Q: The target is a transposase from Klebsiella, possibly a single domain of it: MKHNDFKRLVMQEMANGAVRFKVVCIDKEISLCWTNAQGFLCNSILYTVKRSRMSQCERRRLQMYRLWLKNEIP

The starting minibinder is: GSEEELEEERAFFLMKEFMEMLRWLKKNGSPKAIRMFLRLMRLLDQIIEIAEKDEPSASDKRRMKRLEKQFAKIANEFRPEIIKAIKKSQ

Modelled complex:
Amino acid sequence: MKHNDFKRLVMQEMANGAVRFKVVCIDKEISLCWTNAQGFLCNSILYTVKRSRMSQCERRRLQMYRLWLKNEIP
Amino acid sequence: GSEEELEEERAFFLMKEFMEMLRWLKKNGSPKAIRMFLRLMRLLDQIIEIAEKDEPSASDKRRMKRLEKQFAKIANEFRPEIIKAIKKSQ
Repeated sequence: MKHNDFKRLVMQEMANGAVRFKVVCIDKEISLCWTNAQGFLCNSILYTVKRSRMSQCERRRLQMYRLWLKNEIP
Repeated sequence: GSEEELEEERAFFLMKEFMEMLRWLKKNGSPKAIRMFLRLMRLLDQIIEIAEKDEPSASDKRRMKRLEKQFAKIANEFRPEIIKAIKKSQ
């Protein structure tokens, strides 16, 4: 999902009748999969694991994301 | 390089998207919707952590399958809660 708005994608697909949402990891790609209202299988790539080691910037952003997630639950 | 910039951009967009979704849910969603979304994001983070391993163990592979099943269960229970939040926002 390049430049996709995840919020918009999830809201639009769920509101339009998409079902059977799941996440799969295949070959270092993590994809959101669903069945749309027309019955077609759809997917969008959420995250691709980098072949090389993460940069310090990427690692810090993921660390901040993980801390943010923990802090959002009292 | 541009390859590093693309990967940093994707990670940044993923975090930004999830923060924006939570912000929207705090305004328009129920406490139940908020809890379900946060659990989905934690499940996704755990899946990413395993996927980043160079040589995942057999135990890691079993845990990955369990996390994927949990994600699917919560995601499908979340659908009616997000639909309610969308209706409230209109």

A: Every structure and outcome here is computed, and none comes from a binding measurement.

Q: What do E7L and E8D do in the binder's first helix?

A: They are predicted to be neutral and are not kept. Leu7 retains contact with target Lys50 and replaces a like-charge pairing with target Glu58 by packing. The shorter Asp8 leaves that glutamate and only grazes target Cys57 and Arg61.

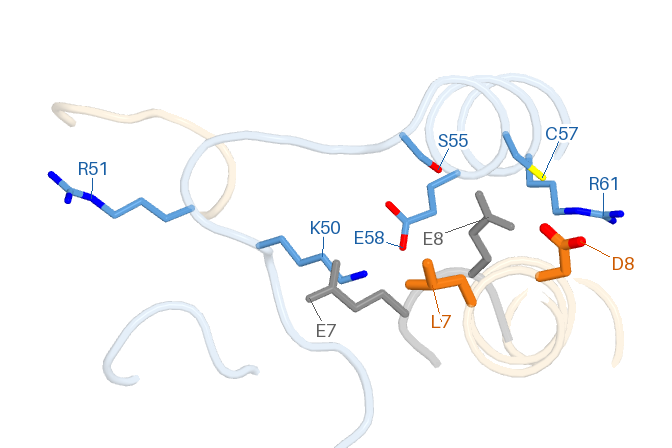
E7L and E8D near target Lys50, Glu58 and Arg61, with old side chains gray, new ones orange and target residues blue. Throughout, dashed lines are the polar contacts of just the one model drawn; only those that persist from model to model count as bonds in the text.

Q: What about L14V and F18M in helix 2?

A: This candidate ranks level with the start, which stays. Val14 still meets target Tyr47. Met18 keeps target Phe6 but loses Tyr65, which binder Met19 and Met41 now cover, perhaps compensating.

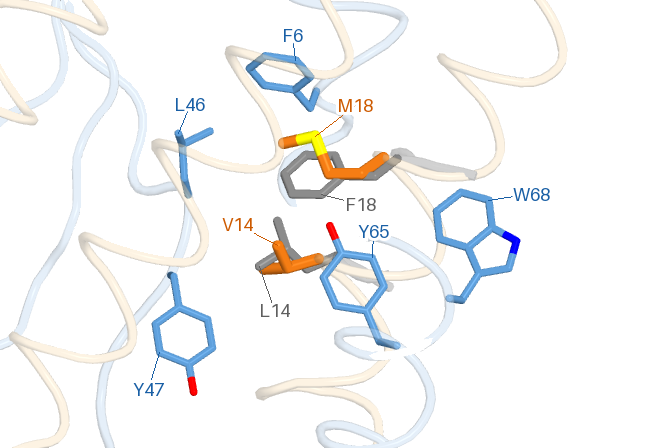
L14V and F18M beside target Phe6, Tyr47 and Tyr65.

Q: And E49D in helix 3 with F71Y in helix 4?

A: The pair scores far below the start and is dropped, with no reliable bound arrangement. Binder Glu49 only brushed target Arg66, while Phe71 lay against target Lys22 and Val23. Burying a hydroxyl there could be costly, but neither change is tested alone.

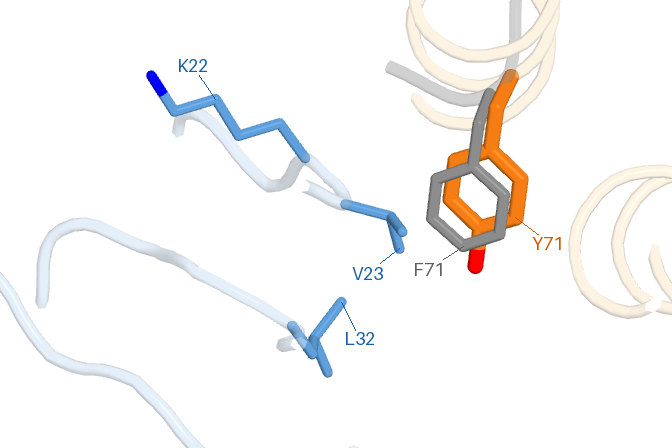
F71Y laid onto the earlier design's pose, with target Lys22, Val23 and Leu32.

Q: How does F12Y in helix 2 fare with L38M and I47W in helix 3?

A: It ranks far lower and is discarded; the complex cannot be placed with confidence. Binder Phe12 rested on target Arg61, Leu38 on target Glu72 and Ile73, and Ile47 on target Ile30. Tryptophan may be too bulky for that last site, though the cause is unresolved.

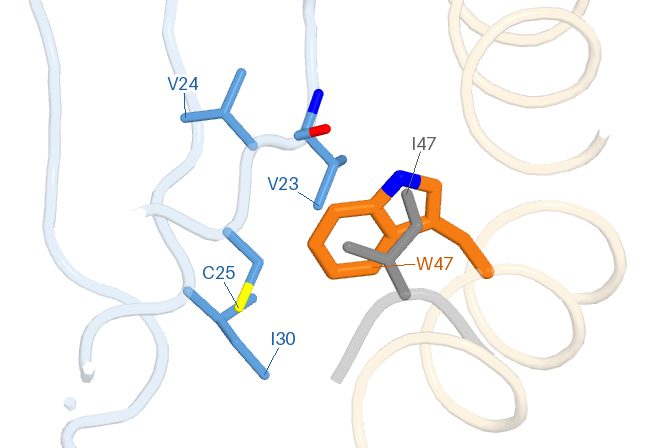
I47W near target Val23, Cys25 and Ile30.

Q: What happens with E17D and E20L in helix 2?

A: Predicted binding is about the same, so the start remains. Both glutamates sat near the like charge of target Asp5, and both changes relieve that. However, Asp17 loses packing on target Phe6, keeping only the hydrogen bond to its backbone, and Leu20 merely skims target Lys7.

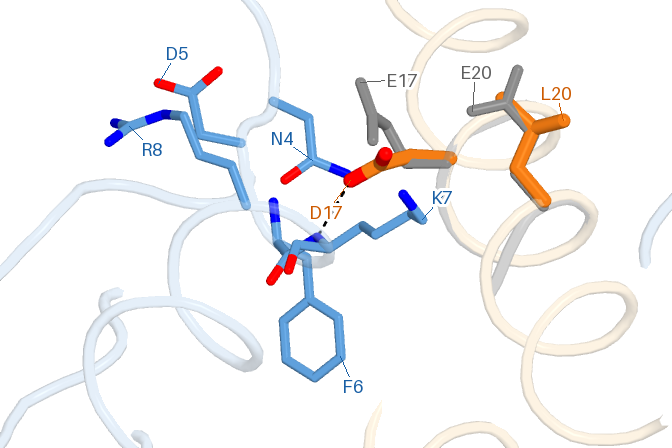
E17D and E20L beside target Asp5, Phe6 and Lys7.

Q: Next, K16D and M21L in helix 2, with E68Q in helix 4?

A: Predicted binding is stronger, and this becomes the best design so far. Binder position 16 has no lasting contact either way, and Leu21 touches target Lys7 more lightly than methionine did. Gln68 trades a hydrogen bond to the backbone of target Cys25 for packing on Val23.

Meanwhile binder Met15 gains target Leu62, and binder Glu17 leaves the repulsive target Asp5, giving up its bond to Phe6. An uncharged residue may suit the target's hydrophobic strand better, but no single change can take the credit.

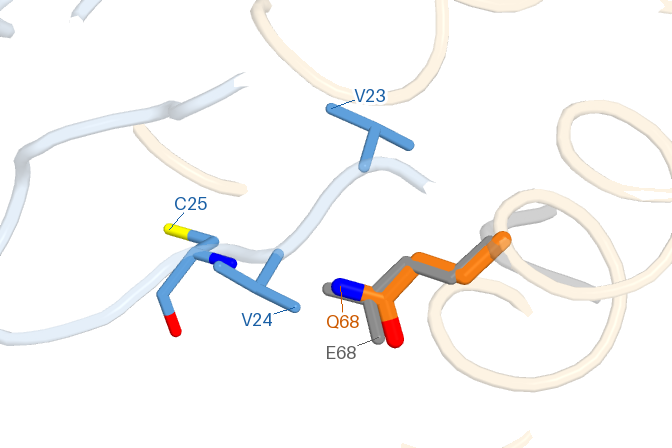
E68Q against target Val23, Val24 and Cys25.

Q: What of E8K, L38H and I86V, in helices 1, 3 and 4?

A: They leave the ranking about unchanged and are set aside. Lys8 removes a like-charge pairing with target Glu58, but His38 keeps only target Ile73, losing Glu72, and Val86 loosens from target Met11. Gains and losses may cancel.

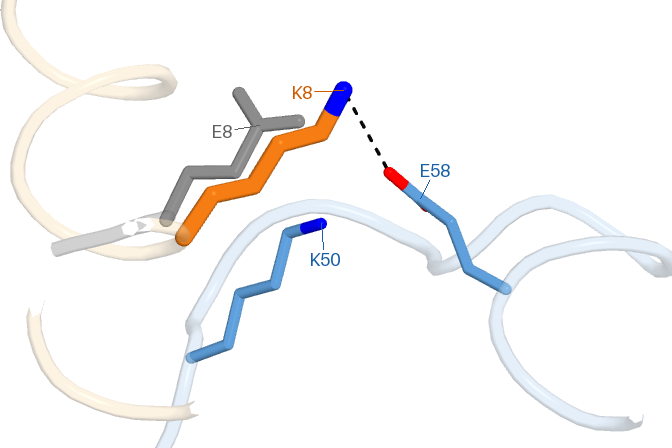
E8K near target Lys50 and Glu58.

Q: And F12G and L14G in helix 2, with Q68A in helix 4?

A: These are predicted to diminish binding greatly and are rejected. Gly12 abandons target Glu58 and Arg61, Gly14 loses target Leu46 and Tyr47, and Ala68 hardly reaches target Val23. Stripping side chains removes packing, and glycines probably also destabilize the helix.

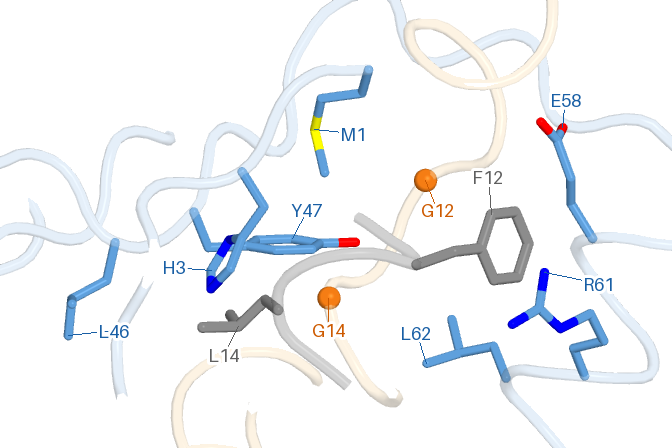
F12G and L14G with target Leu46, Tyr47, Glu58 and Arg61.

Q: What about E4Q, F13V and F71L, in helices 1, 2 and 4?

A: The predicted effect is neutral, and none carries forward. Gln4 gains a faint touch on target Arg53, while Val13 gives up target His3. Leu71 holds target Val23 but loses Leu32, so a smaller hydrophobic residue seems tolerable here.

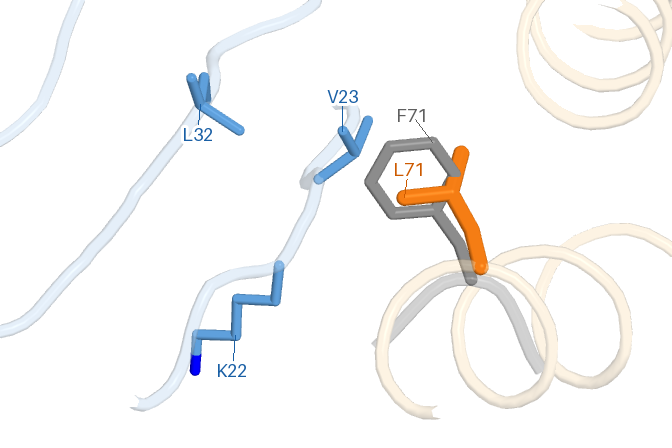
F71L beside target Lys22, Val23 and Leu32.

Q: How does L38I do alone, in helix 3?

A: It scores alongside the best design so far without replacing it. Ile38 keeps target Glu72 and loses Ile73, while binder Arg42 gains a hydrogen bond to the backbone of target Leu69. This site appears to accept several shapes.

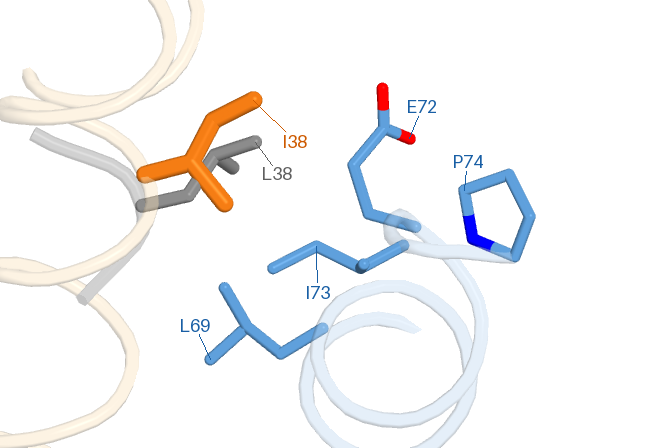
L38I near target Leu69, Glu72 and Ile73.

Q: And A51L, late in helix 3?

A: It is predicted to boost binding and is adopted. Alanine scarcely reached target Cys25, Ile30 and Val49. Leucine packs against Cys25 and Ile30, and its backbone hydrogen-bonds to target Lys28. Filling this hydrophobic patch likely explains the gain, even though binder Glu52 loses its hydrogen bond to target Tyr47.

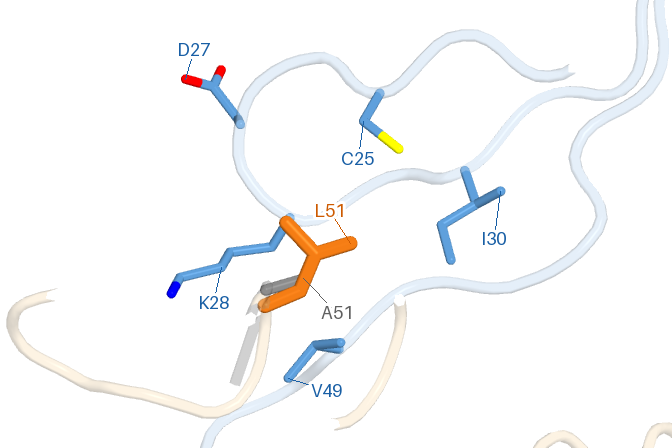
A51L among target Cys25, Lys28, Ile30 and Val49.

Q: What does E5D do in helix 1?

A: The ranking holds steady, and the change is not kept. Neither side chain makes lasting contact with the target, and the charge is the same.

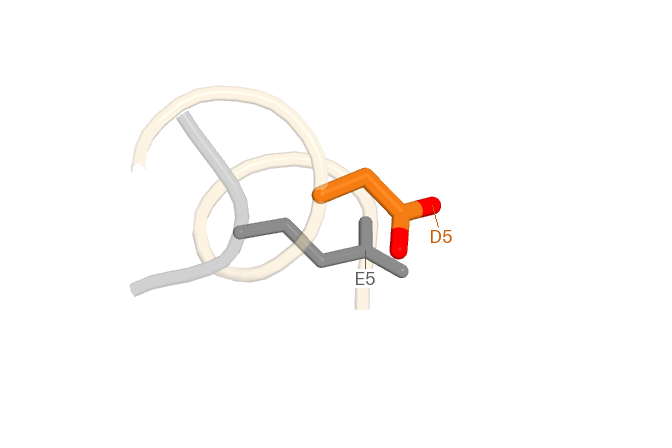
E5D, with no target residue close enough to draw.

Q: And E17Q in helix 2?

A: It is predicted to be neutral, so Glu17 stays. Glutamine preserves the packing and backbone hydrogen bond with target Phe6 and adds a bond to the backbone of target Asn4. Binder Glu20 also forms a salt bridge with target Lys7. These extra polar contacts may do little more than replace bonds to water.

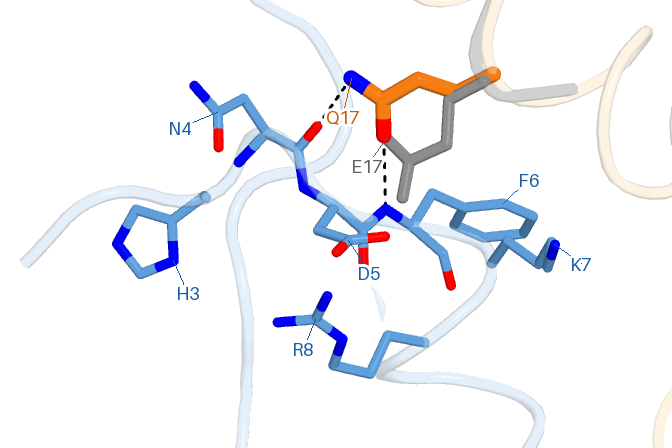
E17Q beside target Asn4, Phe6 and Lys7.

Q: What about F18L and E20D in helix 2, with D45A in helix 3?

A: Predicted binding is weaker, and the candidate is dropped. Leu18 packs on target Phe6 and Asp20 pairs with target Lys7, both new contacts. Ala45, however, loses the salt bridge to target Arg66 and most packing on Arg66 and Leu69, while binder Arg42 leaves target Leu69 and Lys70. The missing aspartate is a plausible cause, though it is not isolated.

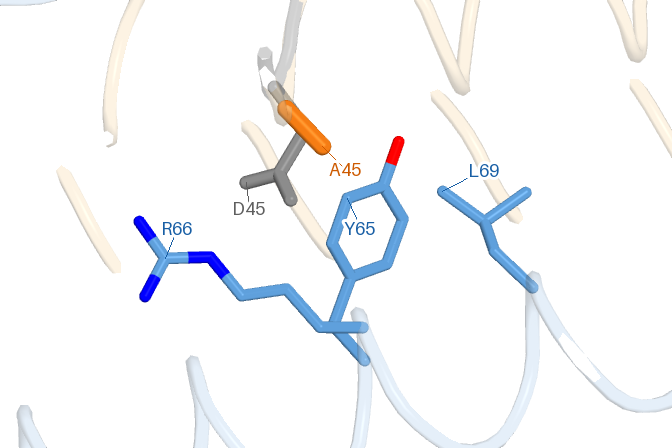
D45A facing target Tyr65, Arg66 and Leu69.

Q: How about K53G, in the loop after helix 3?

A: It ranks about the same and is not retained. Binder position 53 hydrogen-bonds to target Lys28 through its backbone, which glycine does too.

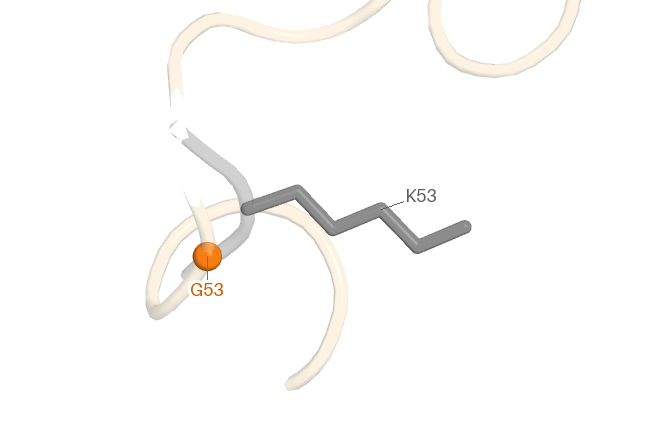
K53G, with no target residue near enough to show.

Q: And E9F in helix 1 with I86M in helix 4?

A: This candidate scores far below the best design so far and is set aside. Phe9, like the glutamate, finds no steady partner, while Met86 firms up light contacts with target Met11 and Ala15. Binder Arg42 loses target Lys70, and binder Asp45 loses target Leu69. An exposed aromatic ring may be costly, but the contacts do not explain so large a drop.

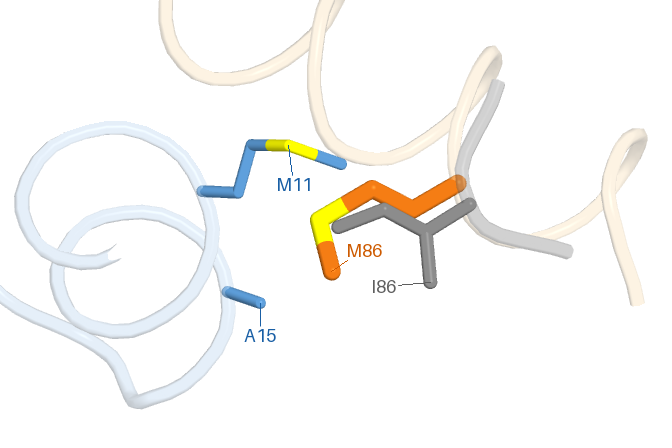
I86M beside target Met11 and Ala15.

Q: What do F12V in helix 2 and L44V in helix 3 do?

A: Together they rank higher, and both are kept. Val12 stays on target Glu58 but releases Arg61, and Val44 loses target Ile30 and Leu46. Elsewhere, binder Phe71 gains target Lys22 and binder Arg79 gains target Val19, while other contacts fade. Smaller side chains might let the helices settle differently, but the contacts give no clear explanation.

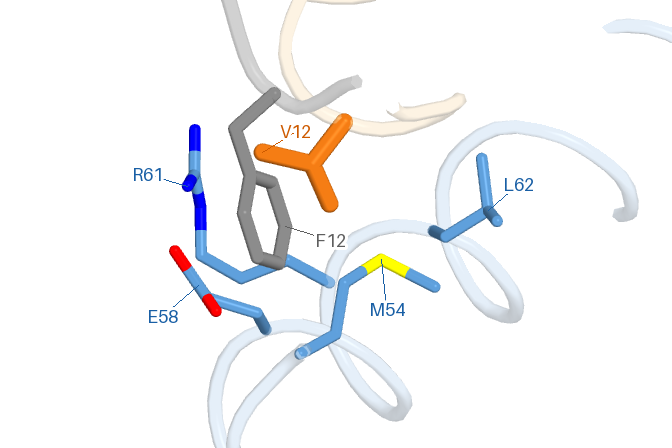
F12V near target Met54, Glu58, Arg61 and Leu62.

Q: What about E9F in helix 1 with I82M and I86M in helix 4?

A: The combination is predicted to be beneficial and is adopted. Glu9 now skirts the target strand, and phenylalanine in its place packs on target Ile45, Tyr47 and Thr48. Met82 keeps target Met11 and Met14, and Met86 extends from Met11 to Met14 as well. Binder Glu52 regains its hydrogen bond to target Tyr47.

E9F and I86M ranked far lower earlier, so context matters. The two valines may have brought position 9 within reach of the strand, or I82M may make the difference.

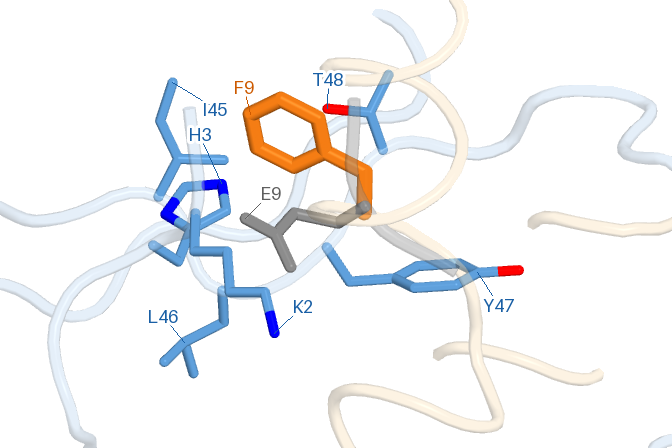
E9F against target Ile45, Tyr47 and Thr48.

Q: Which design is best overall?

A: That candidate, which ranks far above the start and has a confidently predicted interface. It carries E9F, F12V, K16D, M21L, L44V, A51L, E68Q, I82M and I86M.

Its sequence is: GSEEELEEFRAVFLMDEFMELLRWLKKNGSPKAIRMFLRLMRLVDQIIEILEKDEPSASDKRRMKRLQKQFAKIANEFRPEMIKAMKKSQ

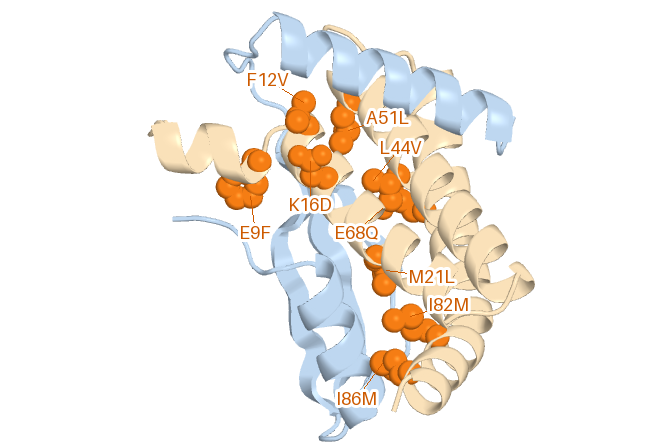
The final complex, with the target pale blue, the binder pale orange and side chains that differ from the start as orange spheres.

Q: What does this target want from a binder?

A: The predictions favor broad hydrophobic coverage. The clearest case is leucine at binder position 51, against target Cys25 and Ile30, alongside binder Ile47 and Ile48. Binder Met15, Met19 and Met41 cover target Tyr65, and Phe71 covers target Val23 and Leu32. With support only from combined changes, they also favor binder Phe9 where it can reach target Tyr47, valines at 12 and 44, uncharged Gln68, and methionines at 82 and 86 against target Met11 and Met14.

Acidic binder residues meet the target's basic ones: Asp45 and Glu52 pair with Arg66, Asp16 with Arg61, and Glu20 with Lys7. Binder positions 5, 17, 38 and 53 tolerate the substitutions tried.

The predictions argue against glycines at binder positions 12 and 14, losing Asp45, adding tryptophan at 47 or tyrosine at 71, and an aromatic ring with no partner. Each warning comes from a candidate with several changes, so each remains an inference.